User: My starting design is a 63-residue minibinder against the abasic site processing protein from Oscillospiraceae. How does it sit?

Target: MCGRYQFTAEQCEEIRQIAEAIQRRYGAGAWMPGEIRPSNHAPVLLDGAGGPVPKLMKWGYQLPGTLVINARAETAAEKPLFRDSVRSRRCLIPSTGFYEWDGQKRKYLFTLPREGALYMAGLYDRRGSEECYCILTTAPNASMRPIHDRMPLILTGEQRQRWLADADAATEILTVAPPELTRASAEAQISLW

Binder: GAEERERRIRERLRQVRRRLRAKGNYEVLEENSEDEEERTLEIDIDDFEEELDELYYLGELLQ

Backbone model:
Amino acid sequence: MCGRYQFTAEQCEEIRQIAEAIQRRYGAGAWMPGEIRPSNHAPVLLDGAGGPVPKLMKWGYQLPGTLVINARAETAAEKPLFRDSVRSRRCLIPSTGFYEWDGQKRKYLFTLPREGALYMAGLYDRRGSEECYCILTTAPNASMRPIHDRMPLILTGEQRQRWLADADAATEILTVAPPELTRASAEAQISLW
Amino acid sequence: GAEERERRIRERLRQVRRRLRAKGNYEVLEENSEDEEERTLEIDIDDFEEELDELYYLGELLQ
């Protein structure tokens, strides 16, 4: 289950610019960069006339006593909880990578091989007590399968703009295979010194 | 009346949450709470699709 991702502005100018836009709009202290967890507030990107617009939202669709942090790409267009979001409330989740654990509980950071930023397809909802988002998941590709049986729906190139702007294209994009990823251990190192 | 209808909905919500807890695939957001029935559950929808639809429907009835 994709339940942790990284947003570190120091590693990527593109991510720094998003963080700065959020700070200008919401003020310092409105959220915490770094490791993002369910129920945290974090930046998402929405469609806008001048390009993607950063907005701060809470991670998780709130149901009675339950926080839903993911939506399956295979069924999201049909599920009552998500189908309206697929049609009219799509977002991108900017990150510097996401975390996942293997069956031995070893922690890994997954990133794109040649890019500092990794964008996940997301959905949001305005009908709850506050604006919230969830992350779409899909079947793992070869880079993910040894670690976990799901992975985020990661969008590249023109897929990002089409996902935000075009509801019909979004339905097609739900079936796209994500790019191959690089993984690195994210375990704390034991200091020898 | 409205009060009795709300009581029935809340009872159904408790039943659905008990089924989720019996399946055991969830994370708890508020680790300081000692009453597990009051804690908010994090779920991966892969294991709980039927329960998710039922929770959505019941939540709409309460709004």

Expert: It has two helices and a short strand, but no reliable placement on the target. Every structure and binding verdict here is computed, not measured. Each trial mutates the best binder so far, called the template.

User: Does p.Asp53Ala, in the second helix, reduce binding?

Expert: Asp53 has no assignable contacts. Yes, predicted binding falls. The variant also lacks a settled position, so contacts cannot explain why.

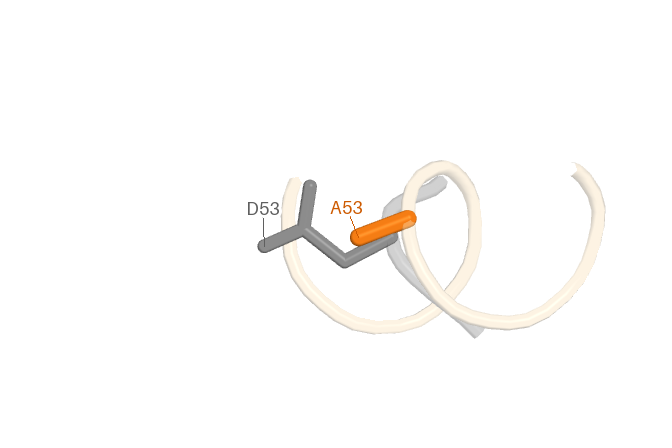
p.Asp53Ala, with the old binder laid onto the new pose, old side chain gray and new orange; target residues, otherwise blue, are too distant to draw. Each close-up shows one of several predicted models, with close polar atoms joined by dashes; the description keeps to bonds found in a majority of the models.

User: I'm worried p.Thr40His with p.Ile43Met might wreck binding. Should I be?

Expert: Neither loop residue Thr40 nor strand residue Ile43 has a known partner. Yes, binding is predicted to worsen. Placement stays uncertain, and neither mutation can be singled out.

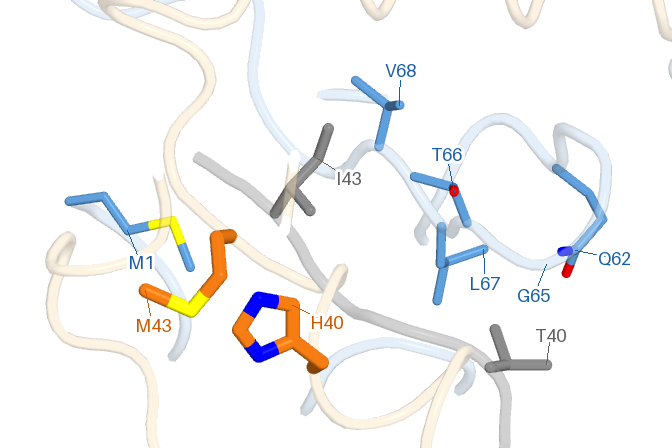
p.Thr40His and p.Ile43Met near target Gln62, Thr66 and Val68.

User: Should I prioritize p.Asp44Val with p.Asp53Gln?

Expert: Neither aspartate has defined contacts. There is no particular reason to, as predicted binding is about unchanged. Val44 does touch target Thr66 and bond to Leu67's backbone, while Gln53 meets target Pro80, but the template stays.

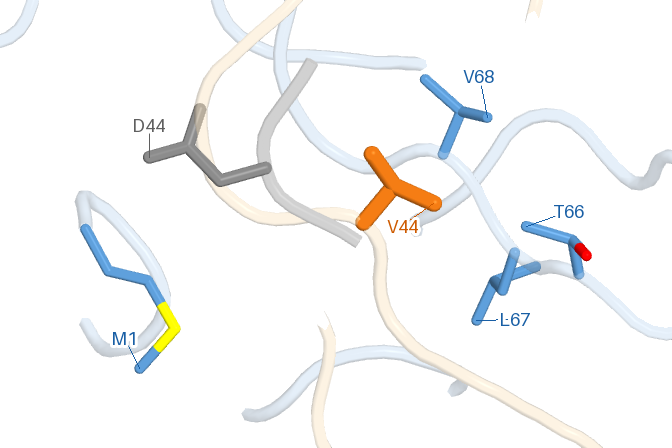
p.Asp44Val near target Thr66 and Leu67.

User: Is complex formation favoured or disfavoured by p.Glu42Ile?

Expert: Glu42 lies in the strand, its partners unresolved. Formation is predicted to be strongly favoured, and this becomes the template. The binder now docks, with Ile42 against target Pro38, Leu67 and Ile69. That nonpolar patch probably suits a branched hydrocarbon far better than a charge.

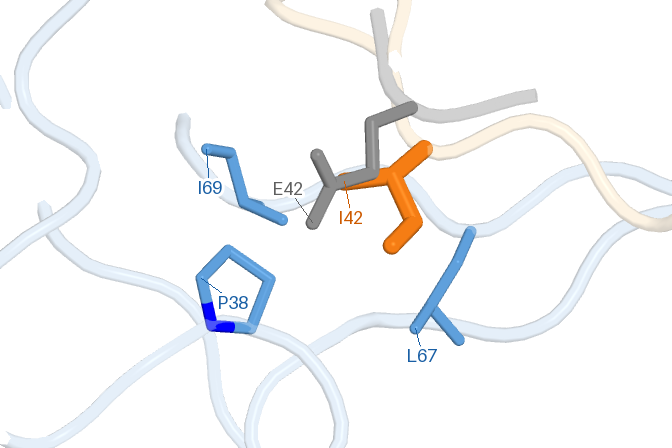
p.Glu42Ile with target Pro38, Leu67 and Ile69.

User: Could you help me understand how p.Thr40Tyr with p.Leu41Val affects recognition?

Expert: Thr40 touches target Gly65 and Thr66, and Leu41 pairs backbones with Gly65 and Leu67. Predicted recognition suffers. Tyr40 hydrogen-bonds to target Gln62, but Val41 loses Gly65 and binder Ile43 loses Leu67, suggesting disturbed strand pairing.

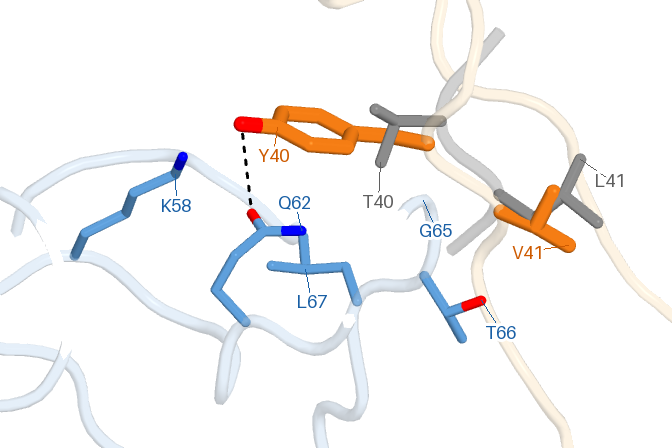
p.Thr40Tyr and p.Leu41Val near target Gln62, Gly65 and Leu67.

User: Does p.Leu41Phe with p.Asp44Pro reduce binding?

Expert: Leu41 makes those backbone bonds, while loop residue Asp44 touches target Met1 and hydrogen-bonds to Asn70. No, predicted binding holds, leaving the template unchanged. Phe41 keeps the bonds, which need no particular side chain. Pro44 keeps only Met1, and some polar contacts vanish elsewhere, so the tie is not fully explained.

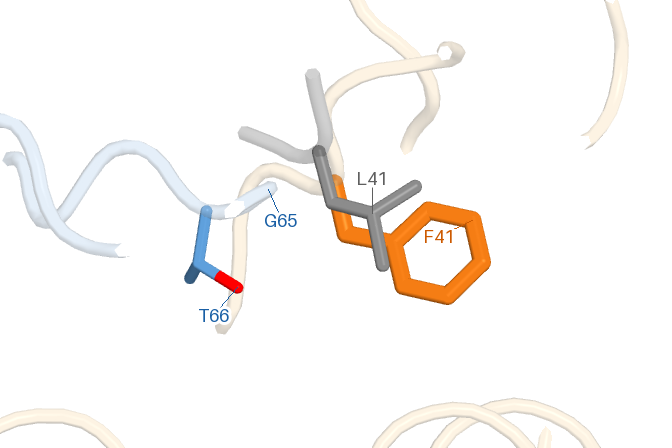
p.Leu41Phe beside target Gly65 and Thr66.

User: Should I worry about p.Asp44Ser with p.Asp53Trp?

Expert: Asp44 contacts target Met1 and Asn70, and Asp53 forms a salt bridge with target Lys79. No, predicted binding rises greatly, and both join the template. Ser44 keeps those partners, Trp53 spreads over target Lys79, Pro80, Leu81 and Phe82, and binder Asp46 gains hydrogen bonds to Asn70 and Thr137. Burying the large ring plausibly helps, though either mutation could contribute.

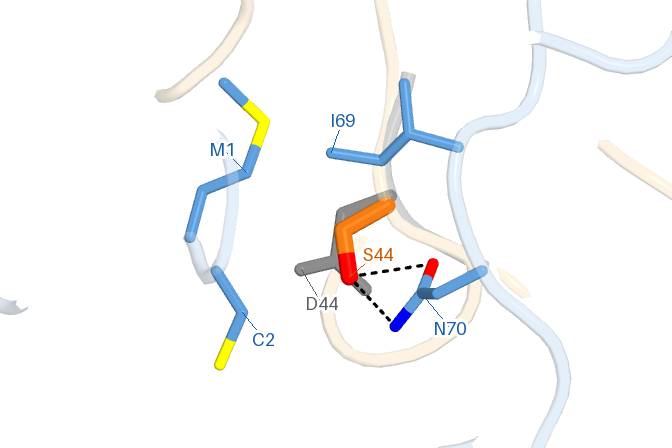
p.Asp44Ser with target Met1 and Asn70.

User: Does p.Leu29Thr with p.Ser44His deserve priority?

Expert: Leu29, in a loop, rests on target Ser39, and Ser44 meets target Met1 and Asn70. No, predicted binding falls sharply. The binder no longer docks reliably. Histidine may crowd its site, or leucine's contact may be missed.

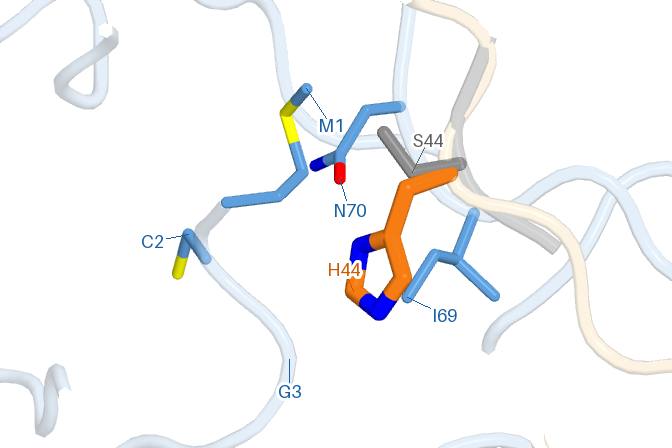
p.Ser44His near target Met1, Cys2 and Asn70.

User: Do p.Ile45Ala and p.Leu52Ile favour or disfavour the complex?

Expert: Loop residue Ile45 lies against target Asn70, Ala71 and Arg72, and helical Leu52 against target Leu63 and Val68. They favour it in the prediction, and both are carried forward. Ala45 pairs backbones with Asn70 and still touches Ala71 and Arg72, while Ile52 keeps Val68. A smaller residue at 45 may let the loop settle, but its effect is not isolated.

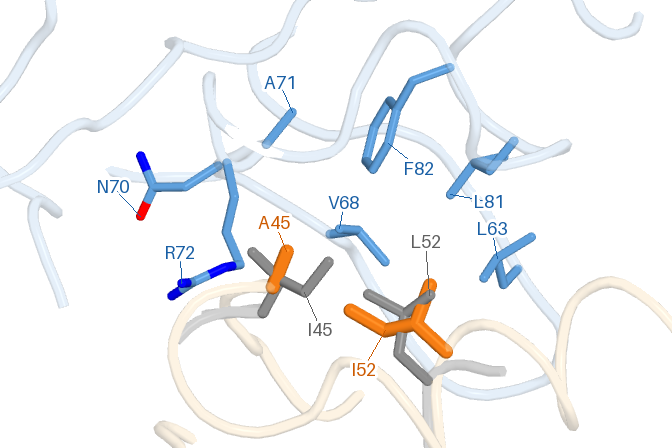
p.Ile45Ala and p.Leu52Ile near target Val68, Asn70, Ala71 and Arg72.

User: What do p.Ile52Val and p.Glu60Lys do to recognition?

Expert: Ile52 touches target Val68, and Glu60, further along the helix, pairs with target Arg127. Modelled recognition suffers. Val52 still reaches Val68, but Lys60 has no lasting partner. Replacing a salt bridge with like charges is the likelier cause.

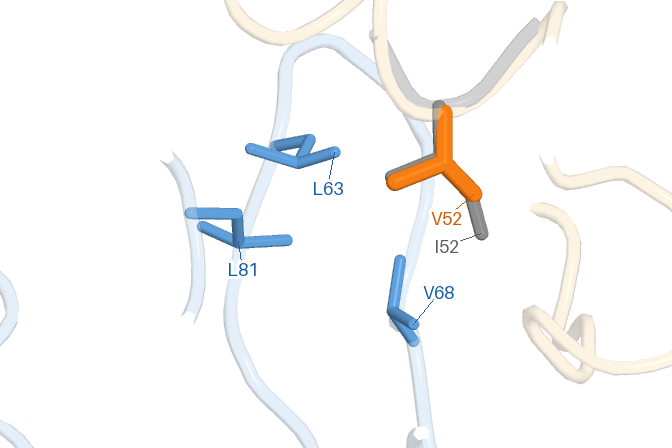
p.Ile52Val with target Leu63, Val68 and Leu81.

User: Does p.Asp46Tyr with p.Tyr56Phe weaken binding?

Expert: Loop residue Asp46 bridges target Arg72 and Arg150 and hydrogen-bonds to Thr137. Helical Tyr56 covers target Leu63, Pro80 and Leu81. Yes, predicted binding drops heavily. Phe56 keeps those contacts and adds Arg127. Tyr46 bonds to target Asp149 but cannot balance the arginines' charge, probably the main loss.

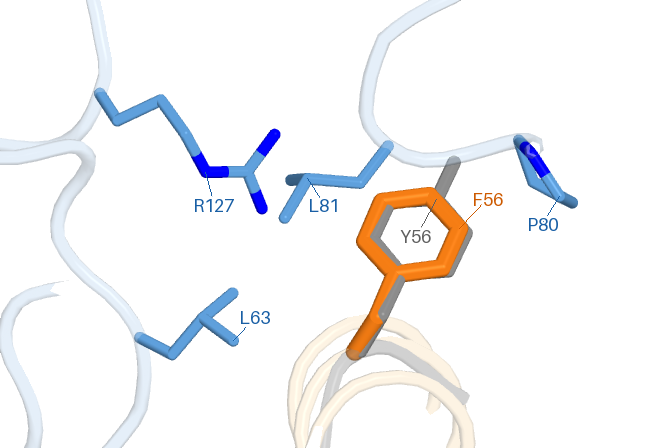
p.Tyr56Phe with target Leu63, Pro80, Leu81 and Arg127.

User: I'm uneasy about p.Thr40Val with p.Ile43Met. Should I be?

Expert: Both original residues touch target Thr66, and Ile43 also reaches Val68. Yes, binding is expected to be much worse. Val40 adds target Gly65, while Met43 keeps its backbone bonds but loses Val68. Both pairs containing Met43 fare badly, hinting that this strand position prefers branching near the backbone.

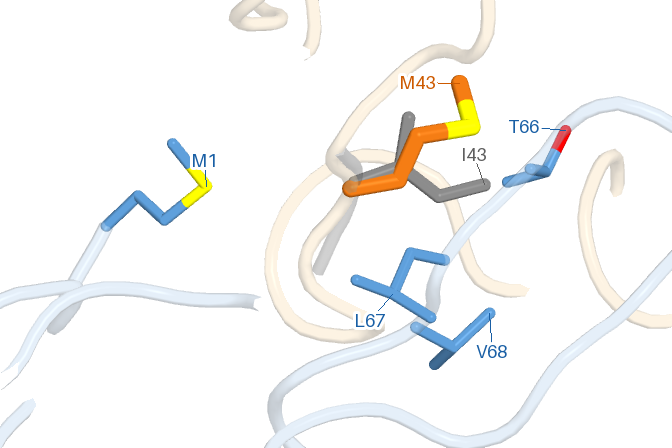
p.Ile43Met near target Thr66, Leu67 and Val68.

User: Should I put p.Ala45Leu with p.Glu60Gly high on my list?

Expert: Ala45 meets target Asn70, Ala71 and Arg72, and Glu60 pairs with target Arg127. No, predicted binding falls steeply. Leu45 reaches target Phe82 but loses the Asn70 backbone bond, and Gly60 gives up the salt bridge. Either loss could matter, and glycine may also loosen the helix.

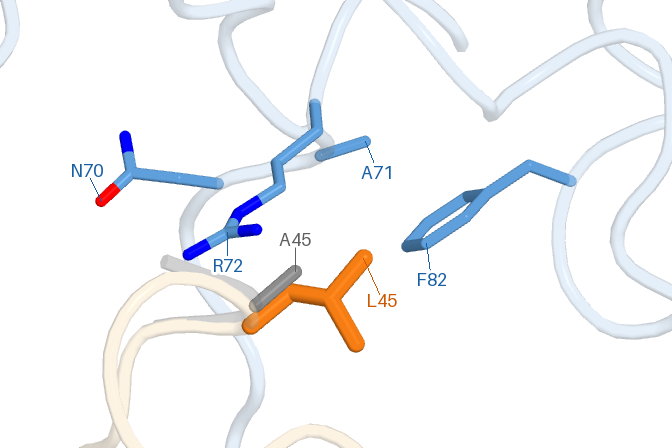
p.Ala45Leu with target Asn70, Ala71, Arg72 and Phe82.

User: Is the complex favoured or disfavoured by p.Leu41Trp with p.Leu55Trp?

Expert: Leu41 pairs backbones with target Gly65 and Leu67, and helical Leu55 touches target Leu63 and Thr66. It is strongly disfavoured in the prediction. Those contacts persist, and Trp55 gains target Pro64 as binder Leu13 loses it. Crowding is possible, but the contacts hardly explain so large a drop.

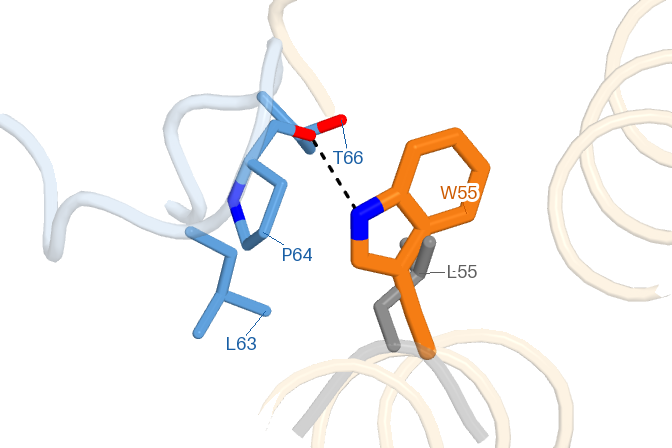
p.Leu55Trp with target Leu63, Pro64 and Thr66.

User: I wonder how p.Leu29Ala with p.Ile52Leu affects recognition.

Expert: Leu29 touches target Ser39, and Ile52 target Val68. Predicted recognition suffers badly. Ala29 loses its contact, while Leu52 keeps Val68 and adds Leu81. Both trials shortening Leu29 do poorly, suggesting its reach matters, though neither isolates it.

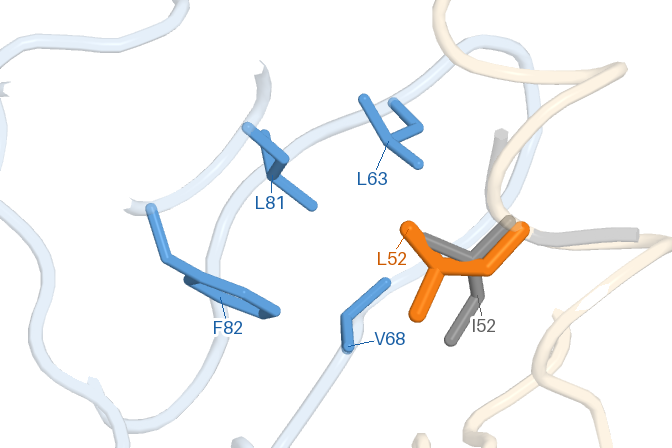
p.Ile52Leu near target Val68 and Leu81.

User: Does p.Leu20Ile with p.Thr40Ile reduce binding?

Expert: Leu20, in the first helix, only grazes target Thr66, which Thr40 also contacts. No, computed binding holds, and the template stays. Ile20 makes no lasting contact, while Ile40 touches target Gly65 and Thr66. This apparent tolerance at 40 points further toward Met43 in the earlier losses.

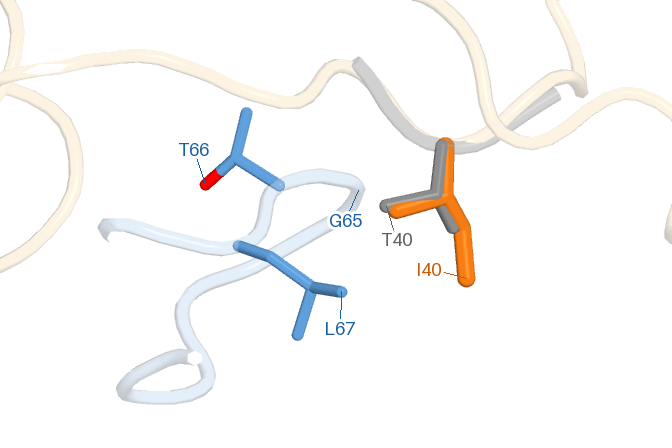
p.Thr40Ile beside target Gly65, Thr66 and Leu67.

User: Might p.Arg39Pro with p.Ile43Val wreck binding?

Expert: Loop residue Arg39 brushes target Gly65. Ile43 touches target Thr66 and Val68 and pairs backbones with Leu67 and Ile69. No, the pair seems to leave predicted binding alone, so the template stands. These contacts all survive, probably because valine shares isoleucine's branching and position 39 is peripheral.

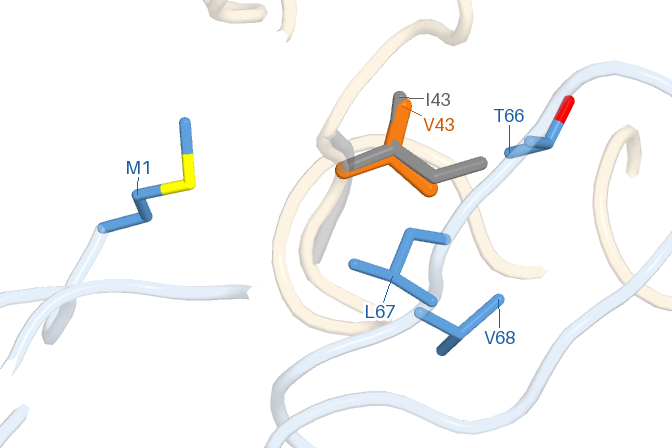
p.Ile43Val near target Thr66, Leu67 and Val68.

User: Should I prioritize making p.Arg5Glu with p.Ser44Asp?

Expert: Arg5, in the first helix, has no regular target partner, while Ser44 touches target Met1 and hydrogen-bonds to Asn70. No, predicted binding falls greatly. Asp44 still touches both but loses the hydrogen bond. Binder Ala45 also loses its bond to Asn70, and binder Glu27 its bridge to Arg4. Aspartate may unsettle the loop, though Glu5 could act indirectly.

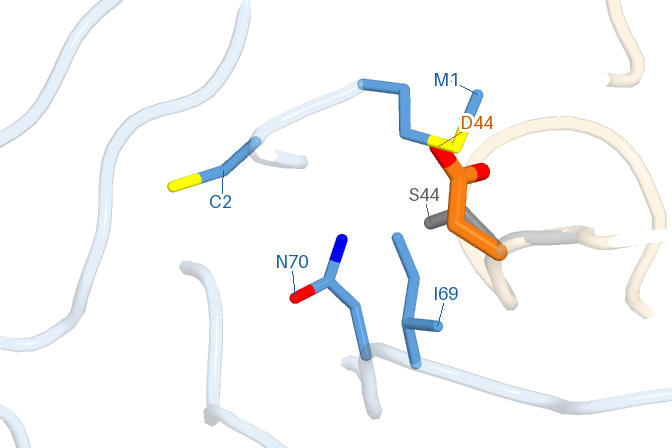
p.Ser44Asp near target Met1 and Asn70.

User: Which design comes out best?

Expert: The template carrying p.Glu42Ile, p.Asp44Ser, p.Ile45Ala, p.Leu52Ile and p.Asp53Trp. It has a confidently modelled interface and is predicted to bind far better than the start.

Sequence: GAEERERRIRERLRQVRRRLRAKGNYEVLEENSEDEEERTLIISADDFEEEIWELYYLGELLQ

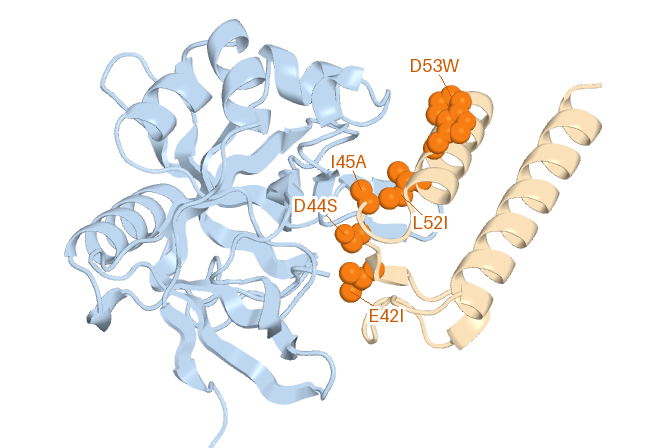
The final complex, with the target pale blue, the binder pale orange and side chains that differ from the start as orange spheres.

User: What does this target want from a binder?

Expert: The predictions favour a strand at binder positions 41 to 43 that pairs backbones with target Gly65, Leu67 and Ile69. Nonpolar isoleucine at 42 has the clearest support, since the other preferences rest on paired mutations. They point to isoleucine or valine at 43, small serine and alanine at 44 and 45 beside target Asn70, and an acid at 46 between target Arg72 and Arg150.

On the binder's second helix, they favour aliphatic residues at 52 and 55, aromatics at 53 and 56 over target Pro80, and glutamate at 60 facing target Arg127. Binder Glu27 and Glu49 also pair with target arginines, though neither is varied.

They argue against glutamate at 42 and, more tentatively, against methionine at 43, bulk at 44 or 45, tryptophans at both 41 and 55, shortening Leu29, or removing the acids at 46 and 60.